The target is a non-heme iron oxygenase ferredoxin subunit from Betaproteobacteria, possibly one domain of it.

Target sequence: MNTNWTDLMPLTDSFEGEVVRVELANKNLAIYQINGKVYCTDNQCTHGNALLSDGVIDGYEIECPFHQGRFDIRDGRVMCDPAEKALKSYPILIKEDRIWVDLN

Starting binder: QPSYELLRVPYREMVIIARLRQRLSAEEAQRVRRNLRRSLIALGAERLTPEEARALVEAALRAAGLPGARVEDIEVGPNASTFRVR

Predicted starting complex, target first:
Amino acid sequence: MNTNWTDLMPLTDSFEGEVVRVELANKNLAIYQINGKVYCTDNQCTHGNALLSDGVIDGYEIECPFHQGRFDIRDGRVMCDPAEKALKSYPILIKEDRIWVDLN
Amino acid sequence: QPSYELLRVPYREMVIIARLRQRLSAEEAQRVRRNLRRSLIALGAERLTPEEARALVEAALRAAGLPGARVEDIEVGPNASTFRVR
Repeated sequence: MNTNWTDLMPLTDSFEGEVVRVELANKNLAIYQINGKVYCTDNQCTHGNALLSDGVIDGYEIECPFHQGRFDIRDGRVMCDPAEKALKSYPILIKEDRIWVDLN
Repeated sequence: QPSYELLRVPYREMVIIARLRQRLSAEEAQRVRRNLRRSLIALGAERLTPEEARALVEAALRAAGLPGARVEDIEVGPNASTFRVR
């Protein structure tokens, strides 16, 4: 399997306890920092037309702002209703003070 | 290292940056962030003046059990990160 790391953003633009959106040509990503580690999922909630970057981080969970479904930020798995379909999560690499993602 | 906390909370097209006169633990900071984001969601906020943002931050501090934390400065600036992928 070929891996192609995509340069997303400076690490210094990601902050503890925050979620930000990163828009790519064909993807909308959510970037989180929790306990000093950076995570990445799709930003579109799987249950509606809502962005997780507008939601609430609670521990390792992200809550959708419109339907209050929750997902585990680390792997995208569903934590509670009404969410039924997991988010896709993406591996992150921190190198040279930049955040890279594997979109494969 | 500053003796103040910079509490940075992005939301939609804005970022609120509050300088507090004291440092917060990681747990305290996260409680304040959660409280502030819930207020922003409830209001449907798109853009705030610094005065409006201060009021919300102070309320978020009180709700987090930090009524003595003092906000020294508030800034509301643009928020967005956009990167192109080949």

Everything below, structures and outcomes alike, comes from computer prediction; none of it has been tested at the bench.

Step 1 makes three changes to the starting binder: R to F at position 12, R to K at position 38 and F to V at position 83. The trio on the target: probable impairment, and a large one. In the template, loop residue R12 forms a salt bridge with the target's D54, helix residue R38 pairs with its E63, and loop residue F83 rests on its M9, P10 and V22. With the changes, the model no longer settles on a docked arrangement. F at 12 cannot pair with an acid, which may contribute, but the three are not separated. The template stays.

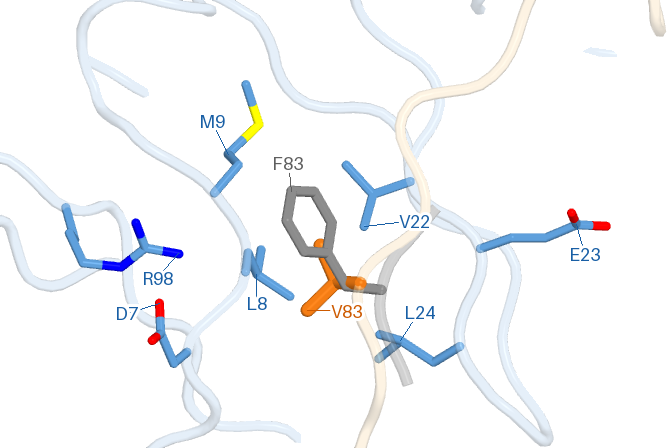
F to V at position 83, old side chain gray and new one orange, with the target's M9, V22 and E23 among the residues in blue. Throughout, dashed lines are the polar contacts of just the one model drawn; the text counts only contacts that most of the models share.

Step 2 changes Y to N at position 11, E to Y at position 13 and F to L at position 83. Note: this set is expected to weaken the complex with the target severely. Y11, in the first strand, lies against the target's D54, and E13, in the loop after it, forms a salt bridge with the target's R21. The variant has no reliable predicted pose. Y at 13 carries no charge to offer R21, a plausible part of the loss. The template is unchanged.

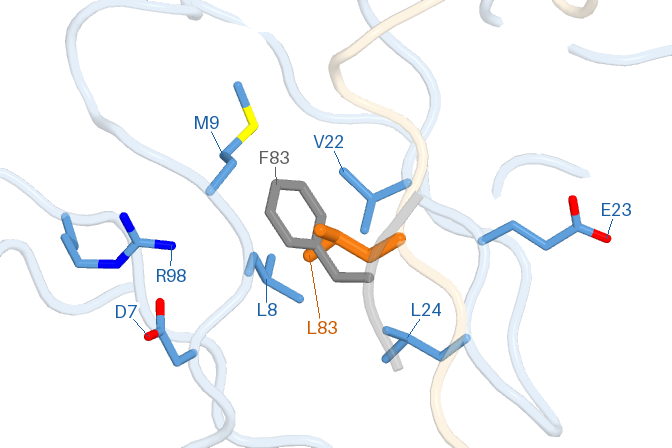
F to L at position 83, with the target's M9, V22 and E23 among the residues drawn.

Step 3 changes A to K at position 26 and R to K at position 37, both in the first helix. Scoring the pair suggests much better binding to the target. A26 has no steady contact; K26 makes only slight contact with the target's E16 and N35. At 37, R and K both hydrogen-bond to the backbone of the target's G55, and K also packs on G55 and V56. Yet the salt bridge from R12 to D54 disappears, so the contacts don't account for a gain this large. Both changes are kept in the new template.

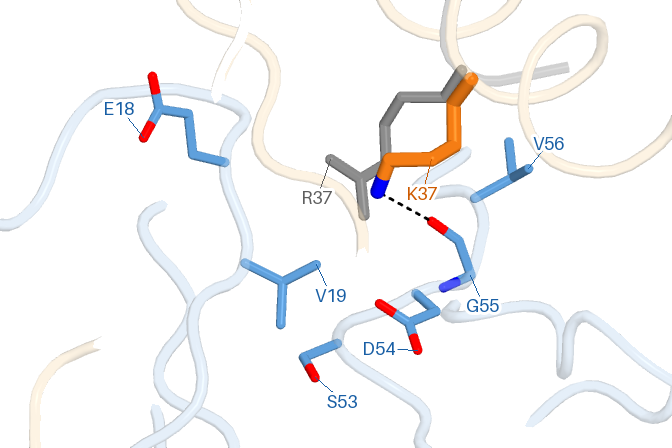
R to K at position 37, with the target's D54, G55 and V56 among the residues drawn.

Step 4 changes P to L at position 10 and V to R at position 85. Affinity class for the pair: predicted as badly compromised. P10, in the first strand, packs on the target's E18 and V20; V85, in the C-terminal loop, packs on its L24. Neither contact can be followed into the variant, whose docking is left unresolved. Leucine is more flexible than proline, which may matter at 10, but R at 85 could equally be at fault. The template stands.

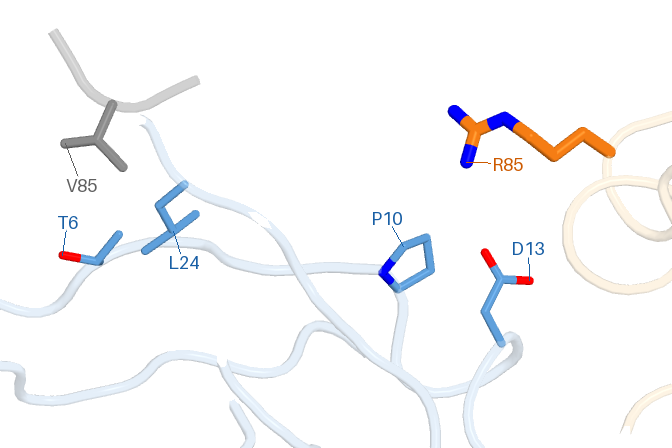
V to R at position 85, the variant laid onto the earlier design's pose, with the target's D13 and L24 among the residues drawn.

Step 5 changes R to L at position 8, R to M at position 38 and A to I at position 80. Binding-wise, the triple variant is predicted to be strongly impaired. This time a pose survives, so the losses are visible. L8 still packs on the target's F15 but gives up the salt bridge with E18, and M38 gives up the one with E63, keeping a faint touch on V56. I80 loses A80's slight contact with R21. Two lost charge pairs are the likeliest reason. The template is kept.

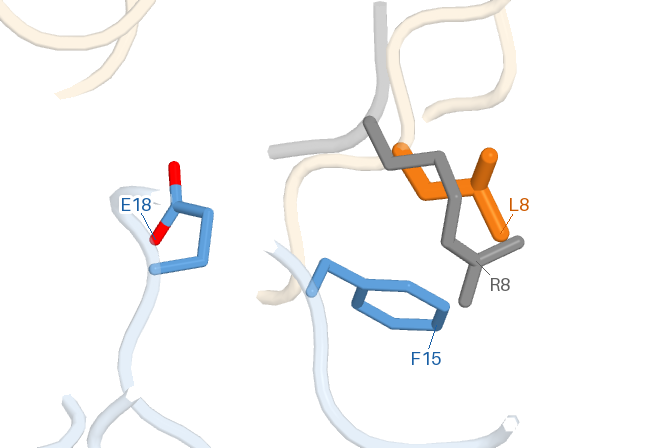
R to L at position 8, with the target's F15 and E18.

Step 6 changes E to H at position 13, Q to E at position 30 and R to M at position 33. These three on the target: probable impairment, again large. E13 loses its salt bridge with the target's R21, Q30 its light contact with G17 and I57, and R33 its packing on G17. K26 gains a salt bridge with E16, evidently not enough to compensate. Histidine is a poor substitute for an acid facing arginine, though the other two changes may share the blame. The template remains.

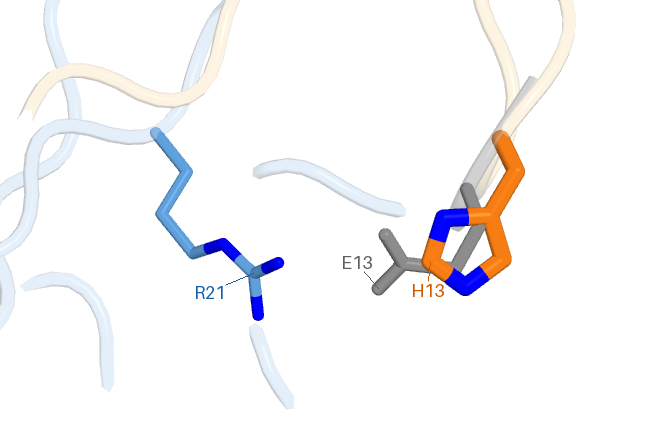
E to H at position 13, with the target's R21.

Step 7 changes R to S at position 8, Y to E at position 11 and K to Q at position 26. Note: the combination is expected to weaken the complex with the target greatly. R8 packs on the target's F15 and pairs with its E18; Y11 sits on D54. No dependable pose emerges for the variant. An acid at 11 would face the acidic D54, and S8 cannot pair with E18, so charge offers a reasonable explanation. The template holds.

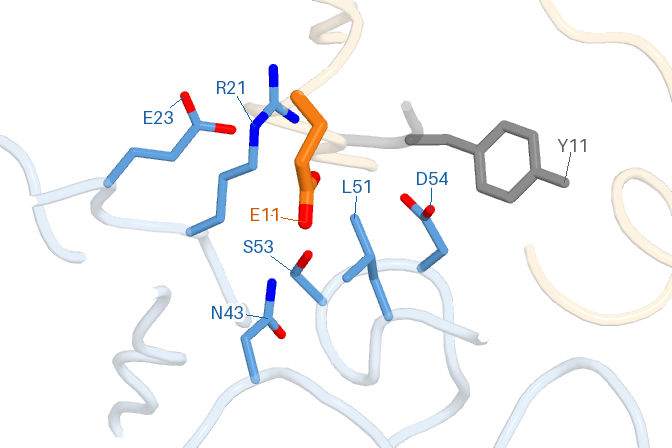
Y to E at position 11, the variant laid onto the earlier design's pose, with the target's R21, E23 and D54 among the residues drawn.

Step 8 changes A to G at position 80 and F to I at position 83. Scoring the pair suggests roughly unchanged binding to the target. G80 keeps A80's light touch on the target's R21. I83 loses the packing on M9 and V22 and the backbone hydrogen bond with E23, retaining only slight contact with E23 and L24. The aromatic ring at 83 therefore seems to contribute little here. With no gain, the template is not replaced.

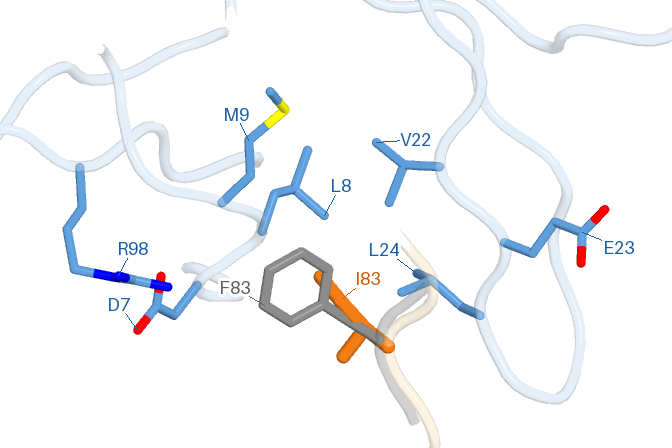
F to I at position 83, with the target's M9, V22 and E23 among the residues drawn.

Step 9 changes P to M at position 10, Y to F at position 11 and K to A at position 26. Affinity class for the trio: compromised by a wide margin, on prediction. P10 packs on the target's E18 and V20, Y11 on D54, and K26 grazes E16 and N35. The model cannot place the variant with confidence. M at 10 is flexible where proline is rigid, a possible cause, but nothing here isolates it. The template stays.

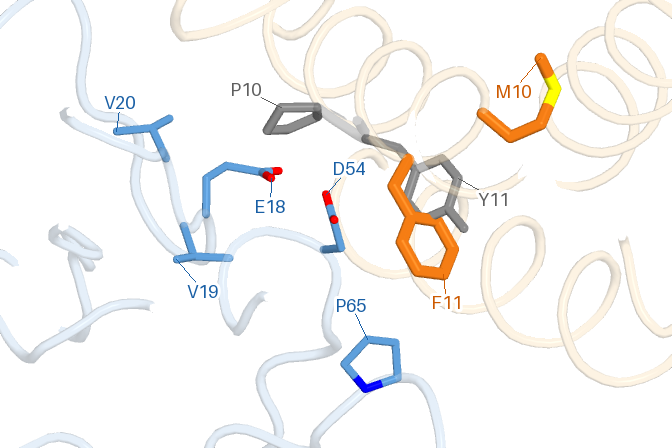
Y to F at position 11 and P to M at position 10, with the target's E18, V20 and D54 among the residues drawn.

Step 10 changes Y to F at position 11 and K to A at position 37. Binding-wise, the double variant is predicted to be heavily impaired. K37 hydrogen-bonds to the backbone of the target's G55 and packs on G55 and V56; alanine is too short and nonpolar to replace that. The binding pose is lost from the prediction, and whether F11 plays a part cannot be told from this pair. The template is retained.

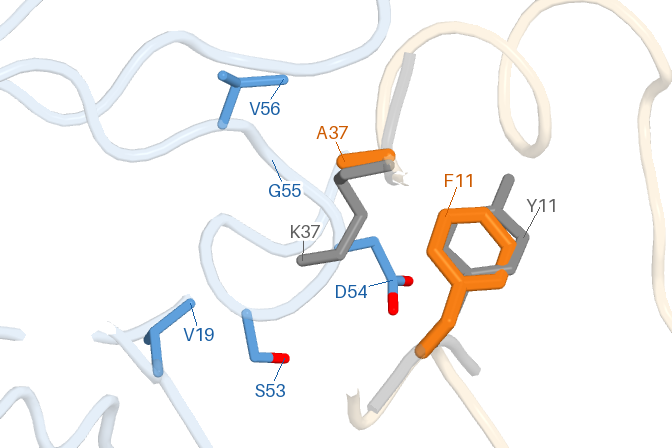
K to A at position 37 and Y to F at position 11, the variant laid onto the earlier design's pose, with the target's D54, G55 and V56 among the residues drawn.

Step 11 changes Y to F at position 11, A to P at position 80 and V to R at position 85. The three on the target: probable improvement, of a plain size. F11 keeps the packing on the target's D54, so the tyrosine hydroxyl looks dispensable. P80 now packs on D13 and F15, where A80 only grazed R21, while R85 trades L24 for a light touch on E23. The new proline contacts may help, but the changes are not separated. All three join the template.

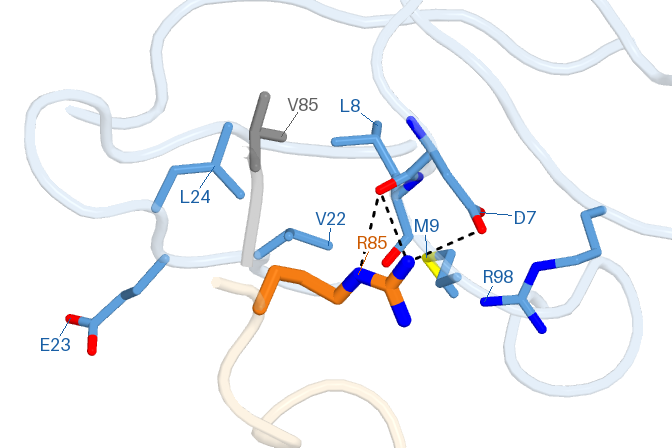
V to R at position 85, the old binder laid onto the new pose, with the target's E23 and L24 among the residues drawn.

Step 12 changes P to L at position 10, T to P at position 82 and R to L at position 84. Note: this trio is expected to weaken the complex with the target sharply. P10 now packs on the target's F15, E18 and V20; T82 and R84 make only slight contact, with R21 and E23. The variant yields no trustworthy pose. P10 has the most contact to lose, which makes it the leading suspect. The template is unaltered.

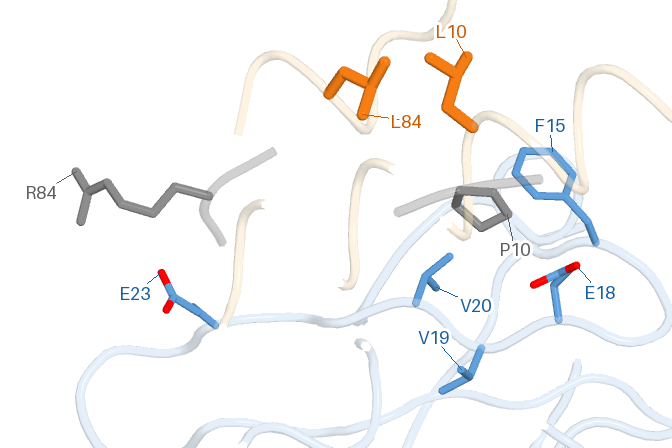
P to L at position 10 and R to L at position 84, the variant laid onto the earlier design's pose, with the target's F15, E18 and E23 among the residues drawn.

Step 13 changes P to L at position 10, G to V at position 77 and R to L at position 84. Scoring the set suggests far poorer binding to the target. G77, in the third strand, has no steady target contact, so any harm from V77 would have to be indirect. Again the model finds no convincing way to dock the binder. The loss of proline at 10 remains a possible cause. The template carries on.

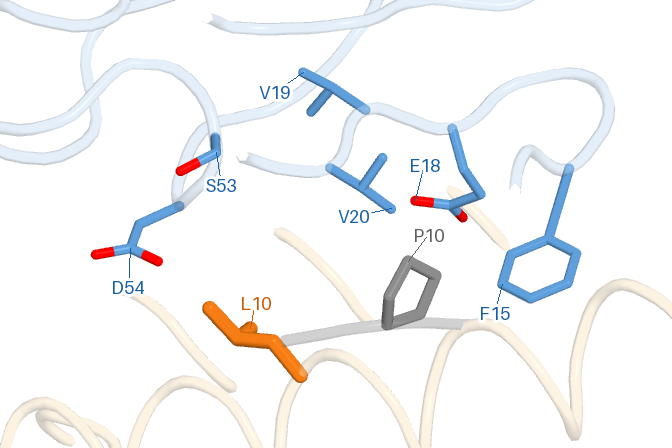
P to L at position 10, the variant laid onto the earlier design's pose, with the target's F15, E18 and V20 among the residues drawn.

Step 14 changes E to M at position 5 and T to P at position 82. Affinity class for the pair: essentially unaltered, as predicted. Position 5 has no steady contact before or after. P82 packs on the target's V22, where T82 only brushed R21. Elsewhere, R8 regains its salt bridge with E18 while R12 loses its own with D54, so gains and losses may roughly cancel. The template does not change.

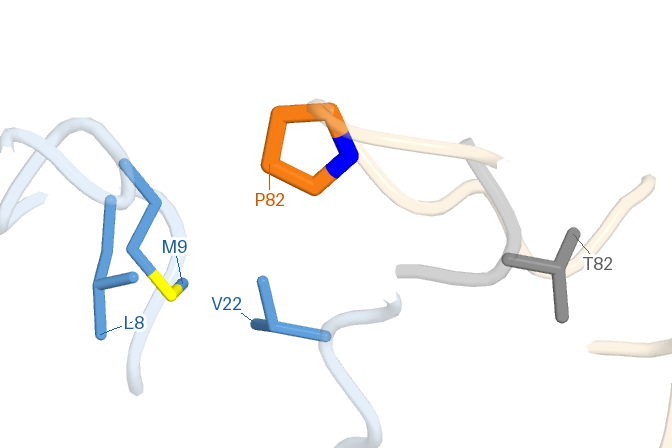
T to P at position 82, the old binder laid onto the new pose, with the target's L8, M9 and V22.

Step 15 changes F to R at position 11, R to I at position 12 and V to I at position 15. Binding-wise, the triple variant is predicted to be severely impaired. F11 packs on the target's D54, R12 forms a salt bridge with that same residue, and V15 lightly touches F15. The variant's pose is not resolved. I12 cannot pair with an acid, and R11 lacks the aromatic ring; either could matter. The template stays.

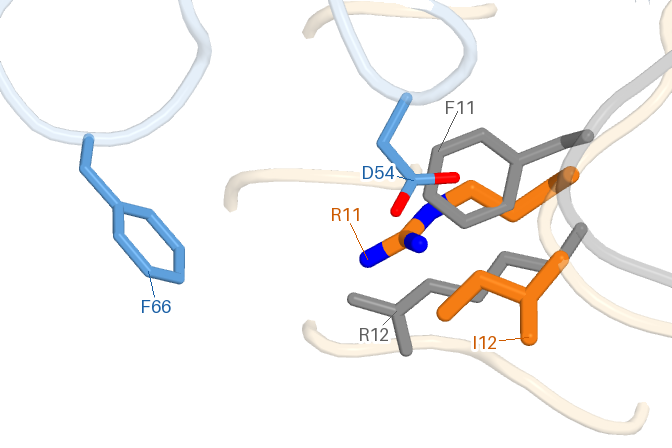
F to R at position 11 and R to I at position 12, with the target's D54 and F66.

Step 16 changes P to L at position 10 and R to L at position 84. This pair on the target: probable impairment, and a large one. P10 still packs on the target's F15, E18 and V20, and R84 only grazes E23. The predicted docking falls apart once more, this time without changes at 77 or 82. Proline's rigidity may be what the site needs, though R84 is not cleared. The template is kept.

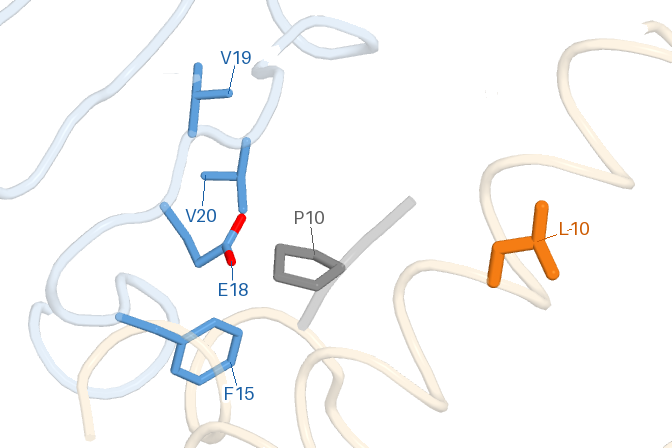
P to L at position 10, the variant laid onto the earlier design's pose, with the target's F15, E18 and V20 among the residues drawn.

The best design overall is therefore the step 11 template, predicted to bind much better than the starting binder. It carries F11, K26, K37, P80 and R85.

Final binder: QPSYELLRVPFREMVIIARLRQRLSKEEAQRVRRNLKRSLIALGAERLTPEEARALVEAALRAAGLPGARVEDIEVGPNPSTFRRR

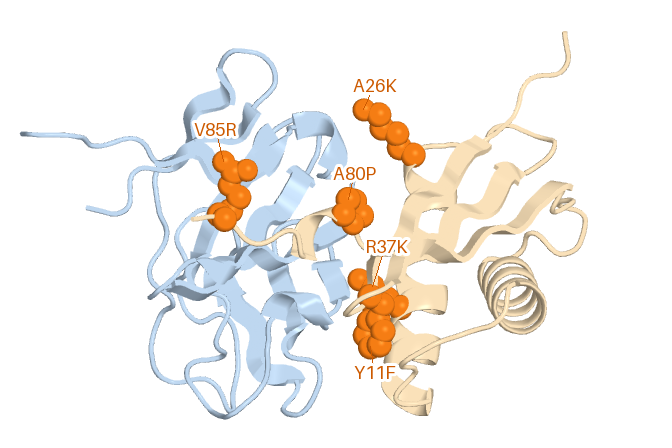
The whole final complex, target pale blue and binder pale orange, with the side chains that differ from the start as orange spheres.

What the predictions favor is a binder that matches this target's charges. Arginine suits position 8, near F15 and E18, and position 12, near D54; every replacement tried at either sits in a failed set. Position 13 wants an acid for R21. On the first helix, R33 lies by G17 and E18, R34 pairs with D58, and R38 pairs with E63; M failed at 33 and 38, always in company, and 34 was never varied. Position 37 favors a long basic side chain that reaches G55, and alanine there is best avoided.

Position 10 is best left as proline: L and M appear only in failures, although never alone. Position 11 accepts Y or F against D54, while N, E and R all came in failed sets. Proline at 80 and lysine at 26 arrived with improvements, but their own shares are unknown. The C-terminal loop is more forgiving: I at 83, P at 82 and R at 85 were each tolerated in at least one combination. Above all, avoid removing charges that face an opposite charge on the target, and avoid placing an acid beside D54.